# Reading the KstR Surface: A Two-Helix Grip, Position by Position

The most distinctive residue of this site is a phenylalanine close to the end of the target's chain, an exposed aromatic ring that a binder can close around from several sides. The target is the HTH-type transcriptional repressor KstR from Clostridiaceae, a DNA-binding protein that holds genes in check.

Target sequence: MPKVINDIEKNIFNVAMELFGNLGYDNVEMKMIANKAGIAVGTLYNYYPNKMQLYLSVLENSWDDTLKKIDENSKLHISPELKIRKYLEILYKDIEDRKGLGSELAKEKNIYINKETKSMSFRDALVLKFIEQINLIGEGTSCDISEENKIKLIEIFIISIPFMIKSYPQKREDNIDFLAEVIYKFIK

The first reference is a 66-residue minibinder.

Starting binder sequence: QFSSDSEDIKKLFRLALKVIEARRDGGDEELARKYEDEFEKVLSKMPDGDFASYFYFLYFFLKEQQ

This is the structural model for those sequences.
Amino acid sequence: MPKVINDIEKNIFNVAMELFGNLGYDNVEMKMIANKAGIAVGTLYNYYPNKMQLYLSVLENSWDDTLKKIDENSKLHISPELKIRKYLEILYKDIEDRKGLGSELAKEKNIYINKETKSMSFRDALVLKFIEQINLIGEGTSCDISEENKIKLIEIFIISIPFMIKSYPQKREDNIDFLAEVIYKFIK
Amino acid sequence: QFSSDSEDIKKLFRLALKVIEARRDGGDEELARKYEDEFEKVLSKMPDGDFASYFYFLYFFLKEQQ
């Protein structure tokens, strides 16, 4: 079921994402967000009772946006190889744009984000989109990779992207090309 | 903290590709085993954890492709 977000809430998300991404969790205050969003602080608290709840909502909304972009690209009339590359581009860019959003909080406060179930649901949906195209790529080949092993391969790729970004931030296209090539070679 | 691990991650993916190419294209099992041994060597330097466990899965997956 799609979520309906009003214009005020969407503006809050955009401002919060910008401030959290640029300044880090600890350096952002609710009144800074309210000021930049052009609303009273009391209005902001009506939507989100505290900074942590707003931060978690921003993370969840960002994951939903990523899946929406991938779903839109799954409808393009292009080869499954090209779809895989576009999915990787979208995922890579969204992870890159977050600039460690989430990891700083976990590292600094040792606060456990109670989003494990939501994060697993996002990962499962993302993996499913990849598997659909991987199966199409493999239809004309001698590929004998089980569905379970295809899932595990994609999970490894998803987990590795943050490390590639951190270590090789200036090699975006090369990193994306590499991941796409590995997928192509595993299936074909 | 994990910058060397990230270089190792990219190396692991490249070695996995070389194993697949050696087996699928030419059936060169000796070359494939060479790349597998190097893969294991790189993997053994990674700290334990959820991330490392996924790469141990990739390593065993490569061995089963024979």

That phenylalanine is the target's Phe186. In the starting model, the binder's helix 1 supplies Ala16 and Ile20 against it, and helix 3 supplies Leu58 and Phe61. The site around it is largely greasy, with the target's Ile156, Phe157, Phe163 and Phe178, but it also holds polar and charged points such as Asn149, Ser167, Asn175 and Lys185.

No experiment stands behind these pages: the structures are modelled, and every effect on binding is read from a computed interface score.

Each candidate below changes the current reference, and it replaces that reference only if it is predicted to bind better. Try to answer each problem before reading its solution.

## Facing Phe186, and the loop before helix 1

Problem: Ala16 sits in the middle of the binder's helix 1. If the Ala16Leu variant were made, would it lose grip on the target?

Solution: Yes, its predicted grip loosens, and the starting design remains the reference. Ala16 packs against the target's Phe186. With leucine there, the model no longer settles on a trustworthy placement, so no new contact can be read. A likely reason is size: leucine is bulkier than alanine and may not fit against the ring.

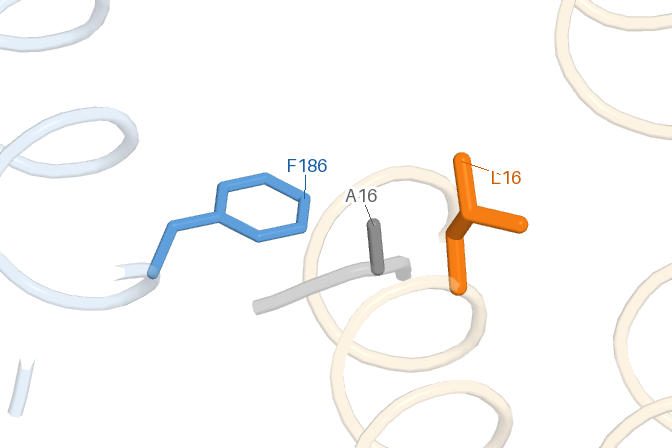
Close-up of Ala16Leu near the target's Phe186, with the old side chain in gray, the new one in orange and the target in blue. Dashes in these pictures mark polar contacts in a single prediction; the description keeps to bonds found in a majority of the models.

Problem: Ser4 lies in the loop leading into helix 1. What happens to affinity for the target when Ser4Thr is introduced into the binder?

Solution: Predicted affinity rises, and the Ser4Thr variant becomes the reference. Ser4 has no lasting contact with the target, while Thr4 just grazes the target's Phe163 and Ser167. Elsewhere, the salt bridge between the binder's Glu21 and the target's Lys185 disappears. Contacts this light do not really explain the gain.

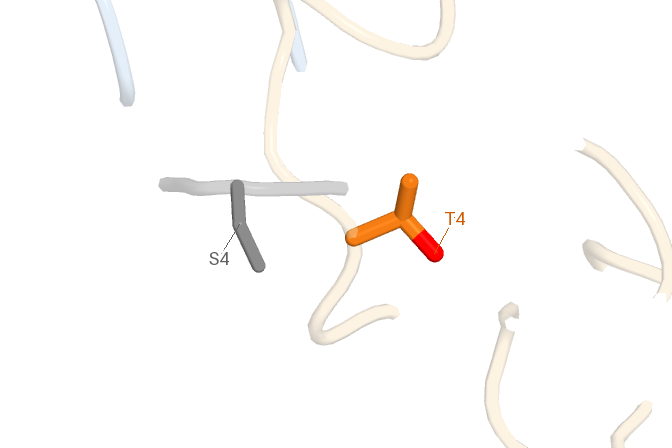
Close-up of Ser4Thr, with the old binder laid onto the new pose and no target residue close enough to be drawn.

## Phe61 on helix 3, Lys10 on helix 1

Problem: Phe61 sits toward the end of the binder's helix 3. Is it correct to say that the Phe61Val variant outperforms the reference in binding the target?

Solution: Incorrect; it is predicted to underperform by a wide margin, and the reference is unchanged. Phe61 packs against the target's Ile145, Asn149, Leu153 and Phe186. The valine version has no reliable modelled pose. Valine is smaller and has no ring, so it probably cannot fill the space that phenylalanine occupies.

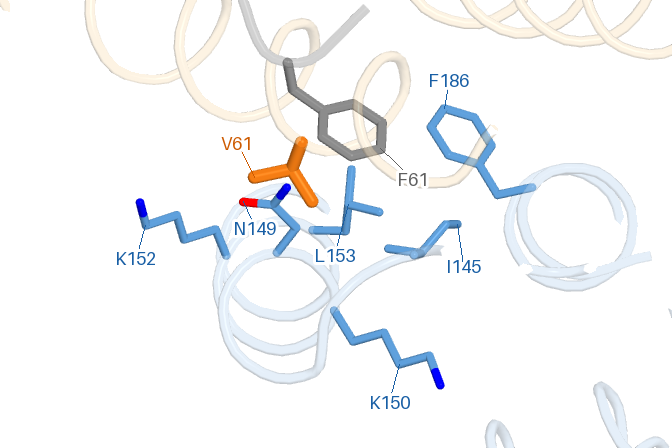
Close-up of Phe61Val, laid onto the earlier design's pose, with the target's Ile145, Asn149, Leu153 and Phe186 among the residues drawn.

Problem: Lys10 is in the first half of helix 1. If the Lys10Leu variant were made, would it lose grip on the target?

Solution: Yes, its predicted grip loosens greatly, and the reference stays in place. Lys10 packs on the target's Met164 and Phe178 and hydrogen-bonds to its Asn175. The leucine variant cannot be placed with confidence. Leucine's side chain can pack but cannot hydrogen-bond, so losing the link to Asn175 may be part of the cost.

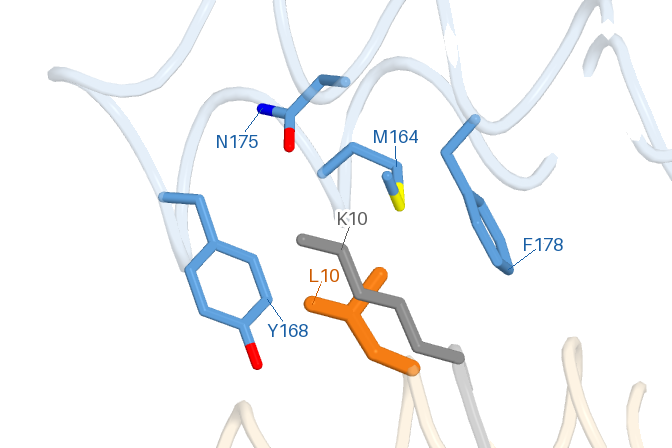
Close-up of Lys10Leu with the target's Met164, Tyr168, Asn175 and Phe178.

Problem: Two mutations arrive together, one in each helix. What happens to affinity for the target when Leu12Met + Phe61Glu is introduced into the binder?

Solution: Predicted affinity falls sharply, and the reference is kept. Leu12 has no steady contact with the target, whereas Phe61 packs on the target's Ile145, Asn149, Leu153 and Phe186. The model finds no dependable pose for the pair. A charged glutamate is probably a poor match for this mostly nonpolar spot, and Phe61Val alone was also costly, but the share due to Met12 is unknown.

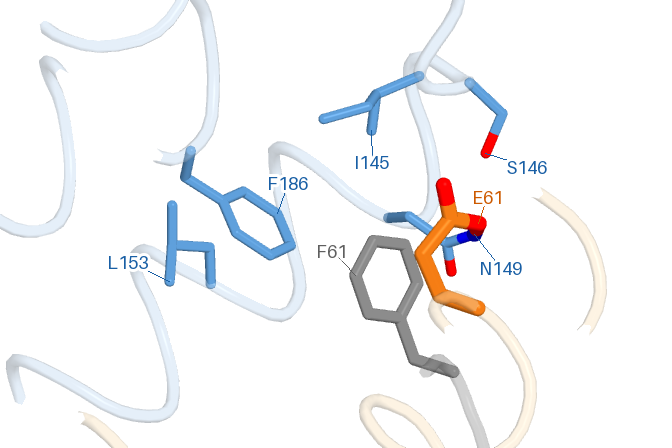
Close-up of Phe61Glu with the target's Ile145, Ser146, Asn149, Leu153 and Phe186.

## The first turns of helix 1

Problem: Ser6 stands at the beginning of helix 1. Is it correct to say that the Ser6Gly variant outperforms the reference in binding the target?

Solution: Correct; it is predicted to outperform the reference by a wide margin, and it becomes the new one. Ser6 packs on the target's Tyr168. Gly6 instead hydrogen-bonds through its own backbone to the target's Ser167. Nearby, Thr4 now packs on the target's Phe163 and Ile9 on its Ser160, and the salt bridge from Glu21 to Lys185 returns. Glycine has no side chain, which may let the binder's backbone come closer here.

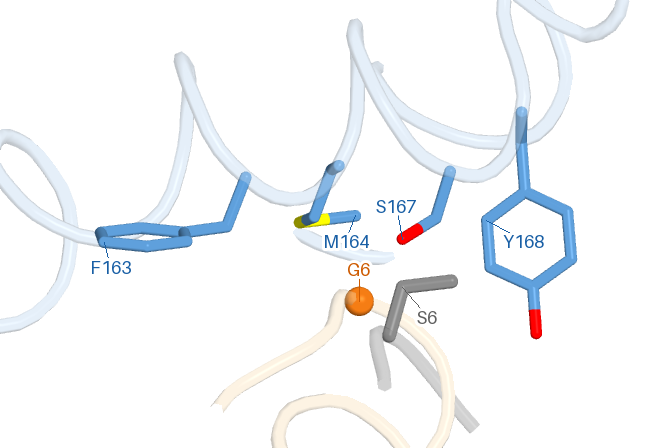
Close-up of Ser6Gly with the target's Phe163, Met164, Ser167 and Tyr168.

Problem: Lys10 comes up again, this time with an aromatic replacement. If the Lys10Tyr variant were made, would it lose grip on the target?

Solution: Yes, its predicted grip loosens, so the Ser6Gly design remains the reference. Yet Tyr10 keeps everything Lys10 has: packing on the target's Met164, Tyr168 and Phe178, and a hydrogen bond to Asn175. The listed contacts therefore do not explain the decline.

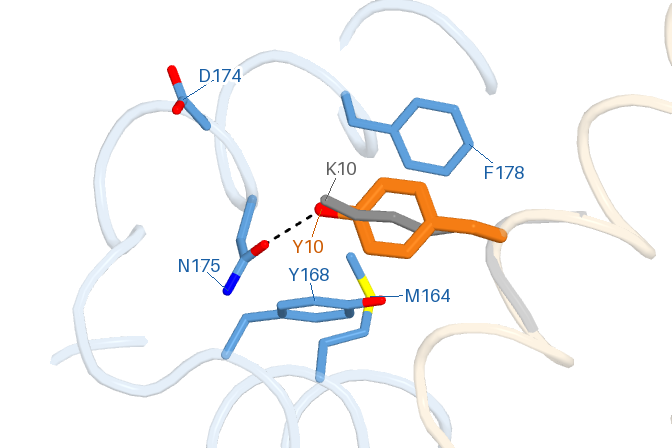
Close-up of Lys10Tyr with the target's Met164, Tyr168, Asp174, Asn175 and Phe178.

Problem: The same tyrosine is now joined by a change at Tyr54 on helix 3. What happens to affinity for the target when Lys10Tyr + Tyr54Lys is introduced into the binder?

Solution: Predicted affinity falls by a large amount, and the reference does not change. Tyr10 holds the target's Tyr168 and Phe178 but loses Met164 and the hydrogen bond to Asn175. Tyr54 packs on the target's Glu155, Ile156 and Ile159, while Lys54 keeps only Ile159. The binder's Phe61 also lets go of Leu153. Tyr10 alone already weakened the prediction, but this candidate cannot show how much Lys54 adds.

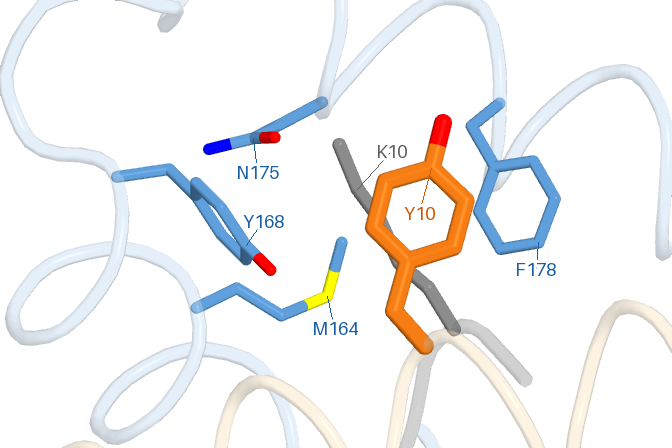
Close-up of Lys10Tyr, from the paired variant, with the target's Met164, Tyr168, Asn175 and Phe178.

## Charges and caps along the helices

Problem: Glu21 lies in the later part of helix 1, and Asp50 is on helix 3. Is it correct to say that the Glu21Asp + Asp50Glu variant outperforms the reference in binding the target?

Solution: Incorrect; predicted performance is on par, and the reference is retained. Asp21 keeps the salt bridge that Glu21 makes with the target's Lys185, and position 50 has no steady target contact with either residue. Both swaps preserve negative charge, which fits the unchanged result.

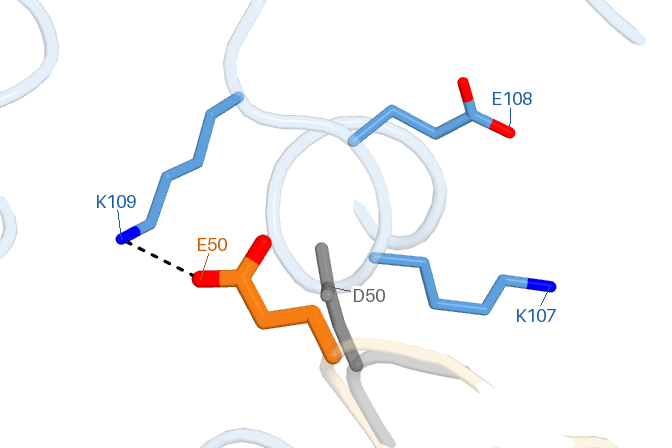
Close-up of Asp50Glu with the target's Lys107, Glu108 and Lys109.

Problem: Position 6 now receives a polar side chain. If the Gly6Asn variant were made, would it lose grip on the target?

Solution: Yes, its predicted grip loosens severely, and glycine stays in the reference. The backbone of Gly6 hydrogen-bonds to the target's Ser167. With asparagine, the modelled pose is too uncertain to read. Asparagine brings a side chain where glycine has none, and that added bulk may be hard to accommodate.

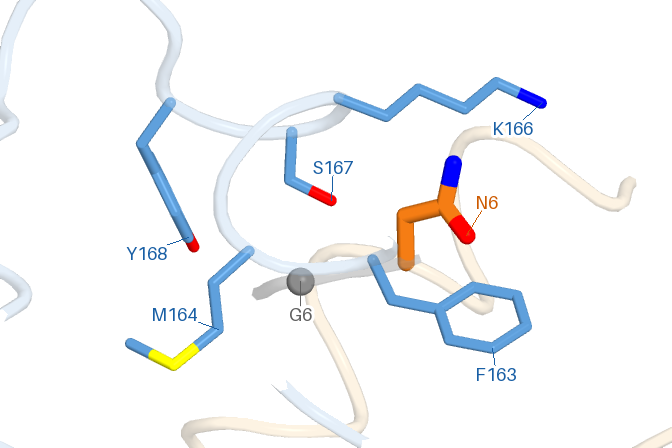
Close-up of Gly6Asn with the target's Phe163, Met164, Lys166, Ser167 and Tyr168.

Problem: Arg24 is near the far end of helix 1. What happens to affinity for the target when Arg24Asn is introduced into the binder?

Solution: Predicted affinity falls, and the reference is unaltered. The side chain of Arg24 hydrogen-bonds to the target's backbone at Lys185. Asn24 makes no steady contact with the target. Asparagine is much shorter than arginine, so it probably cannot reach.

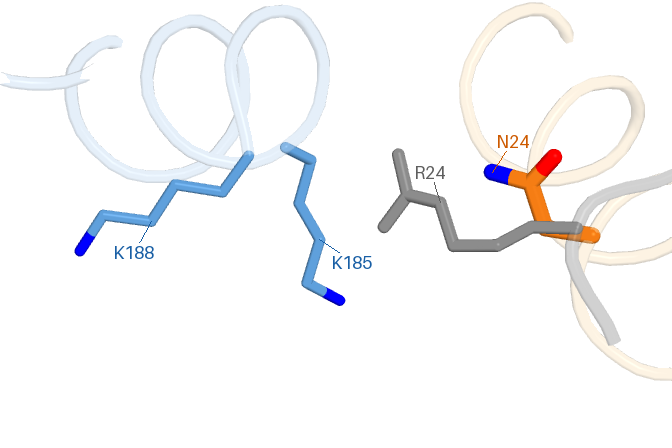
Close-up of Arg24Asn with the target's Lys185 and Lys188.

## The greasy middle, from both helices

Problem: Two neighbors on helix 3 change together. Is it correct to say that the Leu58Ile + Phe61Leu variant outperforms the reference in binding the target?

Solution: Incorrect; it is predicted to underperform badly, and the reference holds. Leu58 packs on the target's Phe186, but Ile58 shifts to Ile156. Phe61 packs on the target's Ile145, Asn149, Leu153 and Phe186, and Leu61 keeps only Leu153. The binder's Ile9 also loses Ser160, and its Tyr54 loses Glu155. Leucine lacks phenylalanine's ring, a plausible source of some of the loss, though the two mutations are not separated.

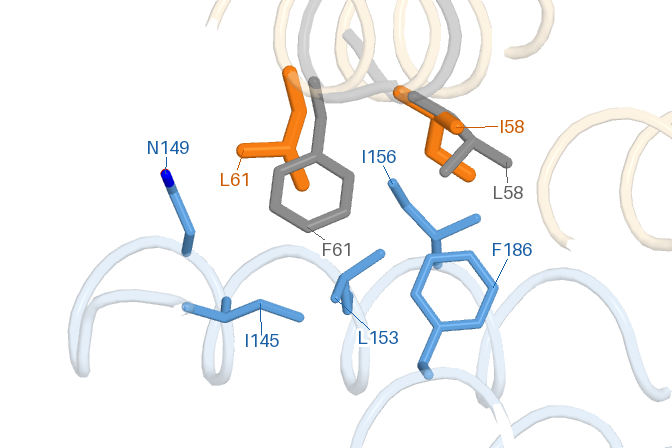
Close-up of Phe61Leu and Leu58Ile with the target's Ile145, Asn149, Leu153, Ile156 and Phe186.

Problem: Ile20 sits on helix 1, facing Phe186. If the Ile20Gln variant were made, would it lose grip on the target?

Solution: No, its predicted grip stays about the same, and the reference is not replaced. Gln20 still packs on the target's Phe186, as Ile20 does, and its side chain adds a hydrogen bond to that residue's backbone. Against this, Glu21 loses its salt bridge with Lys185, and the binder's Phe61 loses contact with Phe186. These gains and losses may roughly cancel.

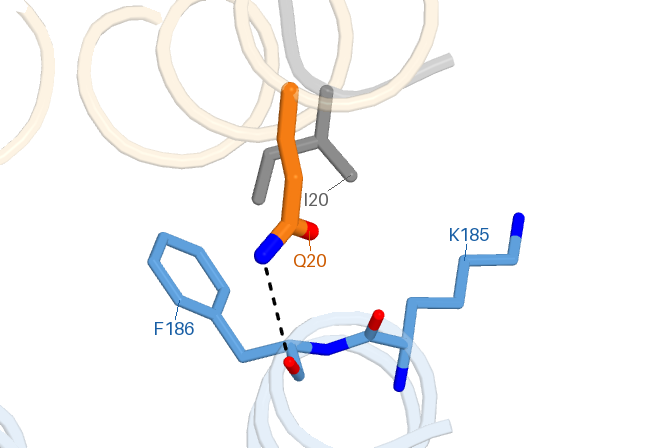
Close-up of Ile20Gln with the target's Lys185 and Phe186.

Problem: Phe13 is in the central stretch of helix 1. What happens to affinity for the target when Phe13Tyr is introduced into the binder?

Solution: Predicted affinity holds roughly steady, and Phe13 stays in the reference. Both residues pack on the target's Ile156, Phe157, Ser160, Phe178 and Val182. Tyr13 adds side-chain hydrogen bonds to Ser160 and to the backbone of Ile156, while the binder's Tyr54 loses Glu155. Tyrosine keeps the aromatic ring, which probably explains why the packing survives.

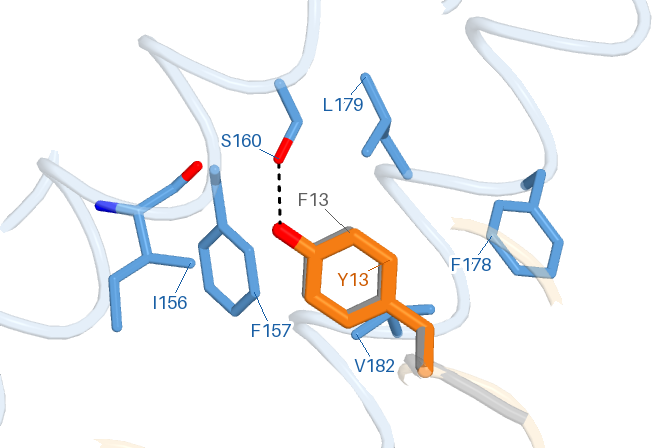
Close-up of Phe13Tyr with the target's Ile156, Phe157, Ser160, Phe178, Leu179 and Val182.

Problem: Two nonpolar residues of helix 1 change at once. Is it correct to say that the Ile9Asn + Phe13Val variant outperforms the reference in binding the target?

Solution: Incorrect; it is predicted to do far worse, and the reference carries on. Ile9 packs on the target's Ser160 and Phe163, and Phe13 on Ile156, Phe157, Ser160, Phe178 and Val182. Neither replacement can be located with confidence. Asparagine is more polar than isoleucine and valine is smaller than phenylalanine, so either could hurt; the pair does not say which does.

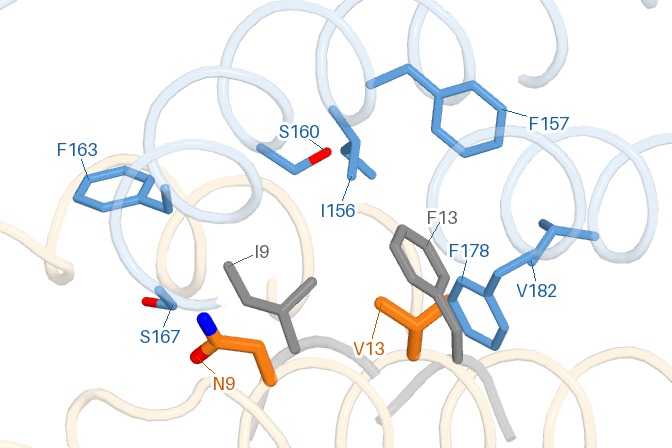
Close-up of Phe13Val and Ile9Asn with the target's Ile156, Phe157, Ser160, Phe163, Ser167, Phe178 and Val182.

## Helix flanks and the center of helix 1

Problem: Leu17 is on helix 1 and Phe57 on helix 3. If the Leu17Val + Phe57Trp variant were made, would it lose grip on the target?

Solution: No, its predicted grip tightens, and this pair becomes the reference. Val17 keeps Leu17's packing on the target's Val182 and Lys185 but gives up Phe186. Trp57 holds the same neighbors as Phe57: Asn149, Lys152, Leu153 and Ile156. Ile9 loses Ser160, and Tyr54 loses Glu155. Tryptophan's larger aromatic surface might help, but the contacts show no clear gain, and the credit cannot be divided.

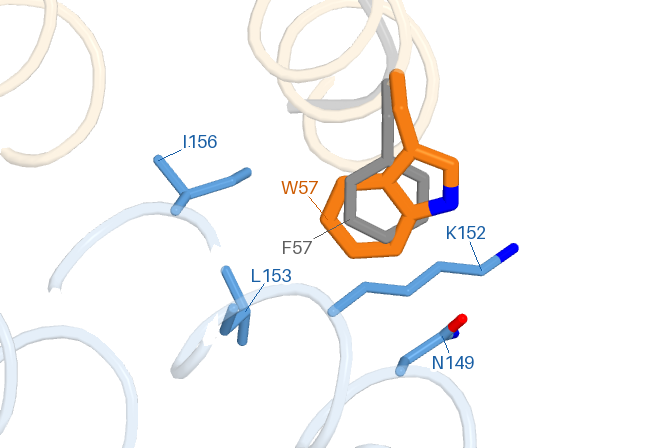
Close-up of Phe57Trp with the target's Asn149, Lys152, Leu153 and Ile156.

Problem: Tyr54, on helix 3, is now changed by itself. What happens to affinity for the target when Tyr54Lys is introduced into the binder?

Solution: Predicted affinity holds about steady, and the reference keeps its tyrosine. Both Tyr54 and Lys54 pack on the target's Ile156 and Ile159. Lysine's long side chain is partly nonpolar, which may be enough to preserve this contact.

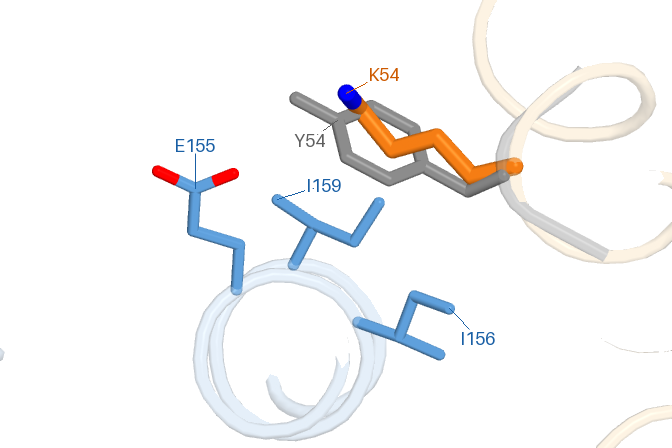
Close-up of Tyr54Lys with the target's Glu155, Ile156 and Ile159.

Problem: Phe13 and Glu21, both on helix 1, change together. Is it correct to say that the Phe13Glu + Glu21Asp variant outperforms the reference in binding the target?

Solution: Incorrect; it is predicted to underperform heavily, and the reference stands. Phe13 packs on the target's Ile156, Phe157, Ser160, Phe178 and Val182, and Glu21 pairs with Lys185. The model offers no believable pose for the variant. A charged glutamate probably suits the greasy surroundings of position 13 poorly. Asp21 was tolerated earlier alongside another mutation, but here its share is not isolated.

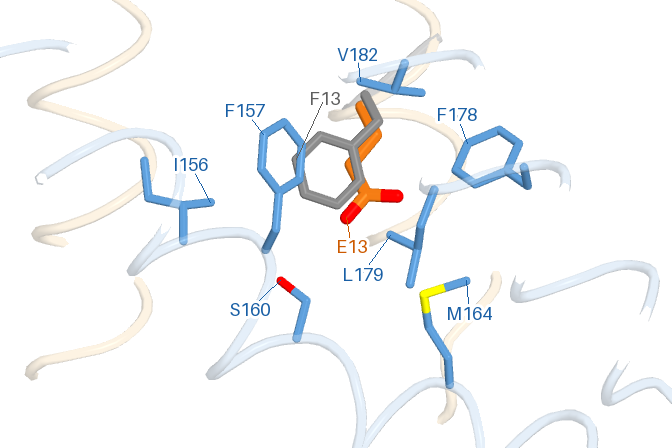
Close-up of Phe13Glu, laid onto the earlier design's pose, with the target's Ile156, Phe157, Ser160, Met164, Phe178, Leu179 and Val182.

## The best design

The overall best is the last reference, which carries Ser4Thr + Ser6Gly + Leu17Val + Phe57Trp. It is predicted to bind far better than the starting design, and its modelled interface is confident.

Final binder sequence: QFSTDGEDIKKLFRLAVKVIEARRDGGDEELARKYEDEFEKVLSKMPDGDFASYFYWLYFFLKEQQ

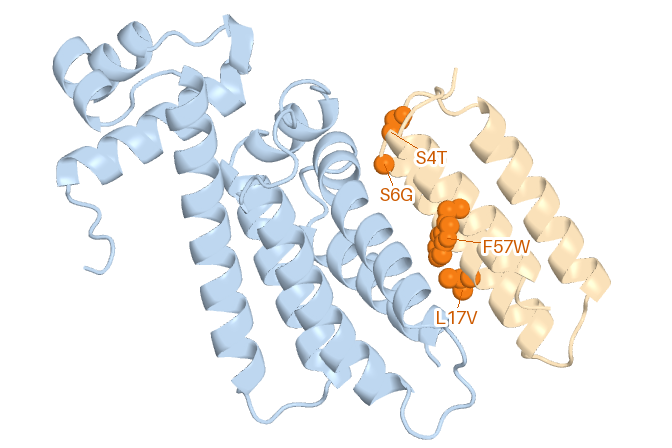
The whole final complex, with the target in pale blue, the binder in pale orange and the side chains that differ from the start as orange spheres.

## What this target wants from a binder

The predictions favor two helices that close over a greasy surface, with polar contacts around it.

At position 61, they favor phenylalanine, which reaches the target's Phe186 and Leu153. Valine alone is costly, and leucine and glutamate fail in pairs. Position 13 also favors an aromatic residue: phenylalanine and tyrosine score alike, while valine and glutamate appear only in failed pairs. Position 57 accepts tryptophan, though its gain is tied to Val17.

Small residues suit two places. Glycine is favored at position 6, beside the target's Ser167, over both serine and asparagine. Alanine is favored over leucine at position 16, against Phe186.

Among the polar positions, lysine at 10 is predicted to do better than leucine or tyrosine, even though tyrosine alone can copy its contacts. Arginine at 24 reaches the target's backbone where asparagine does not. An acid at 21 can pair with the target's Lys185, and aspartate seems able to stand in for glutamate, although it was tried only in pairs.

Some positions are more forgiving: 20 takes isoleucine or glutamine, and 54 takes tyrosine or, in the latest reference, lysine. Threonine at 4 is favored over serine, for reasons the contacts leave unclear.

What to avoid, on these predictions, is shrinking the aromatic residue at 61, adding bulk at 6 or 16, and shortening the arginine at 24. Placing a charge in the greasy middle also looks unwise, though that rests on paired mutations.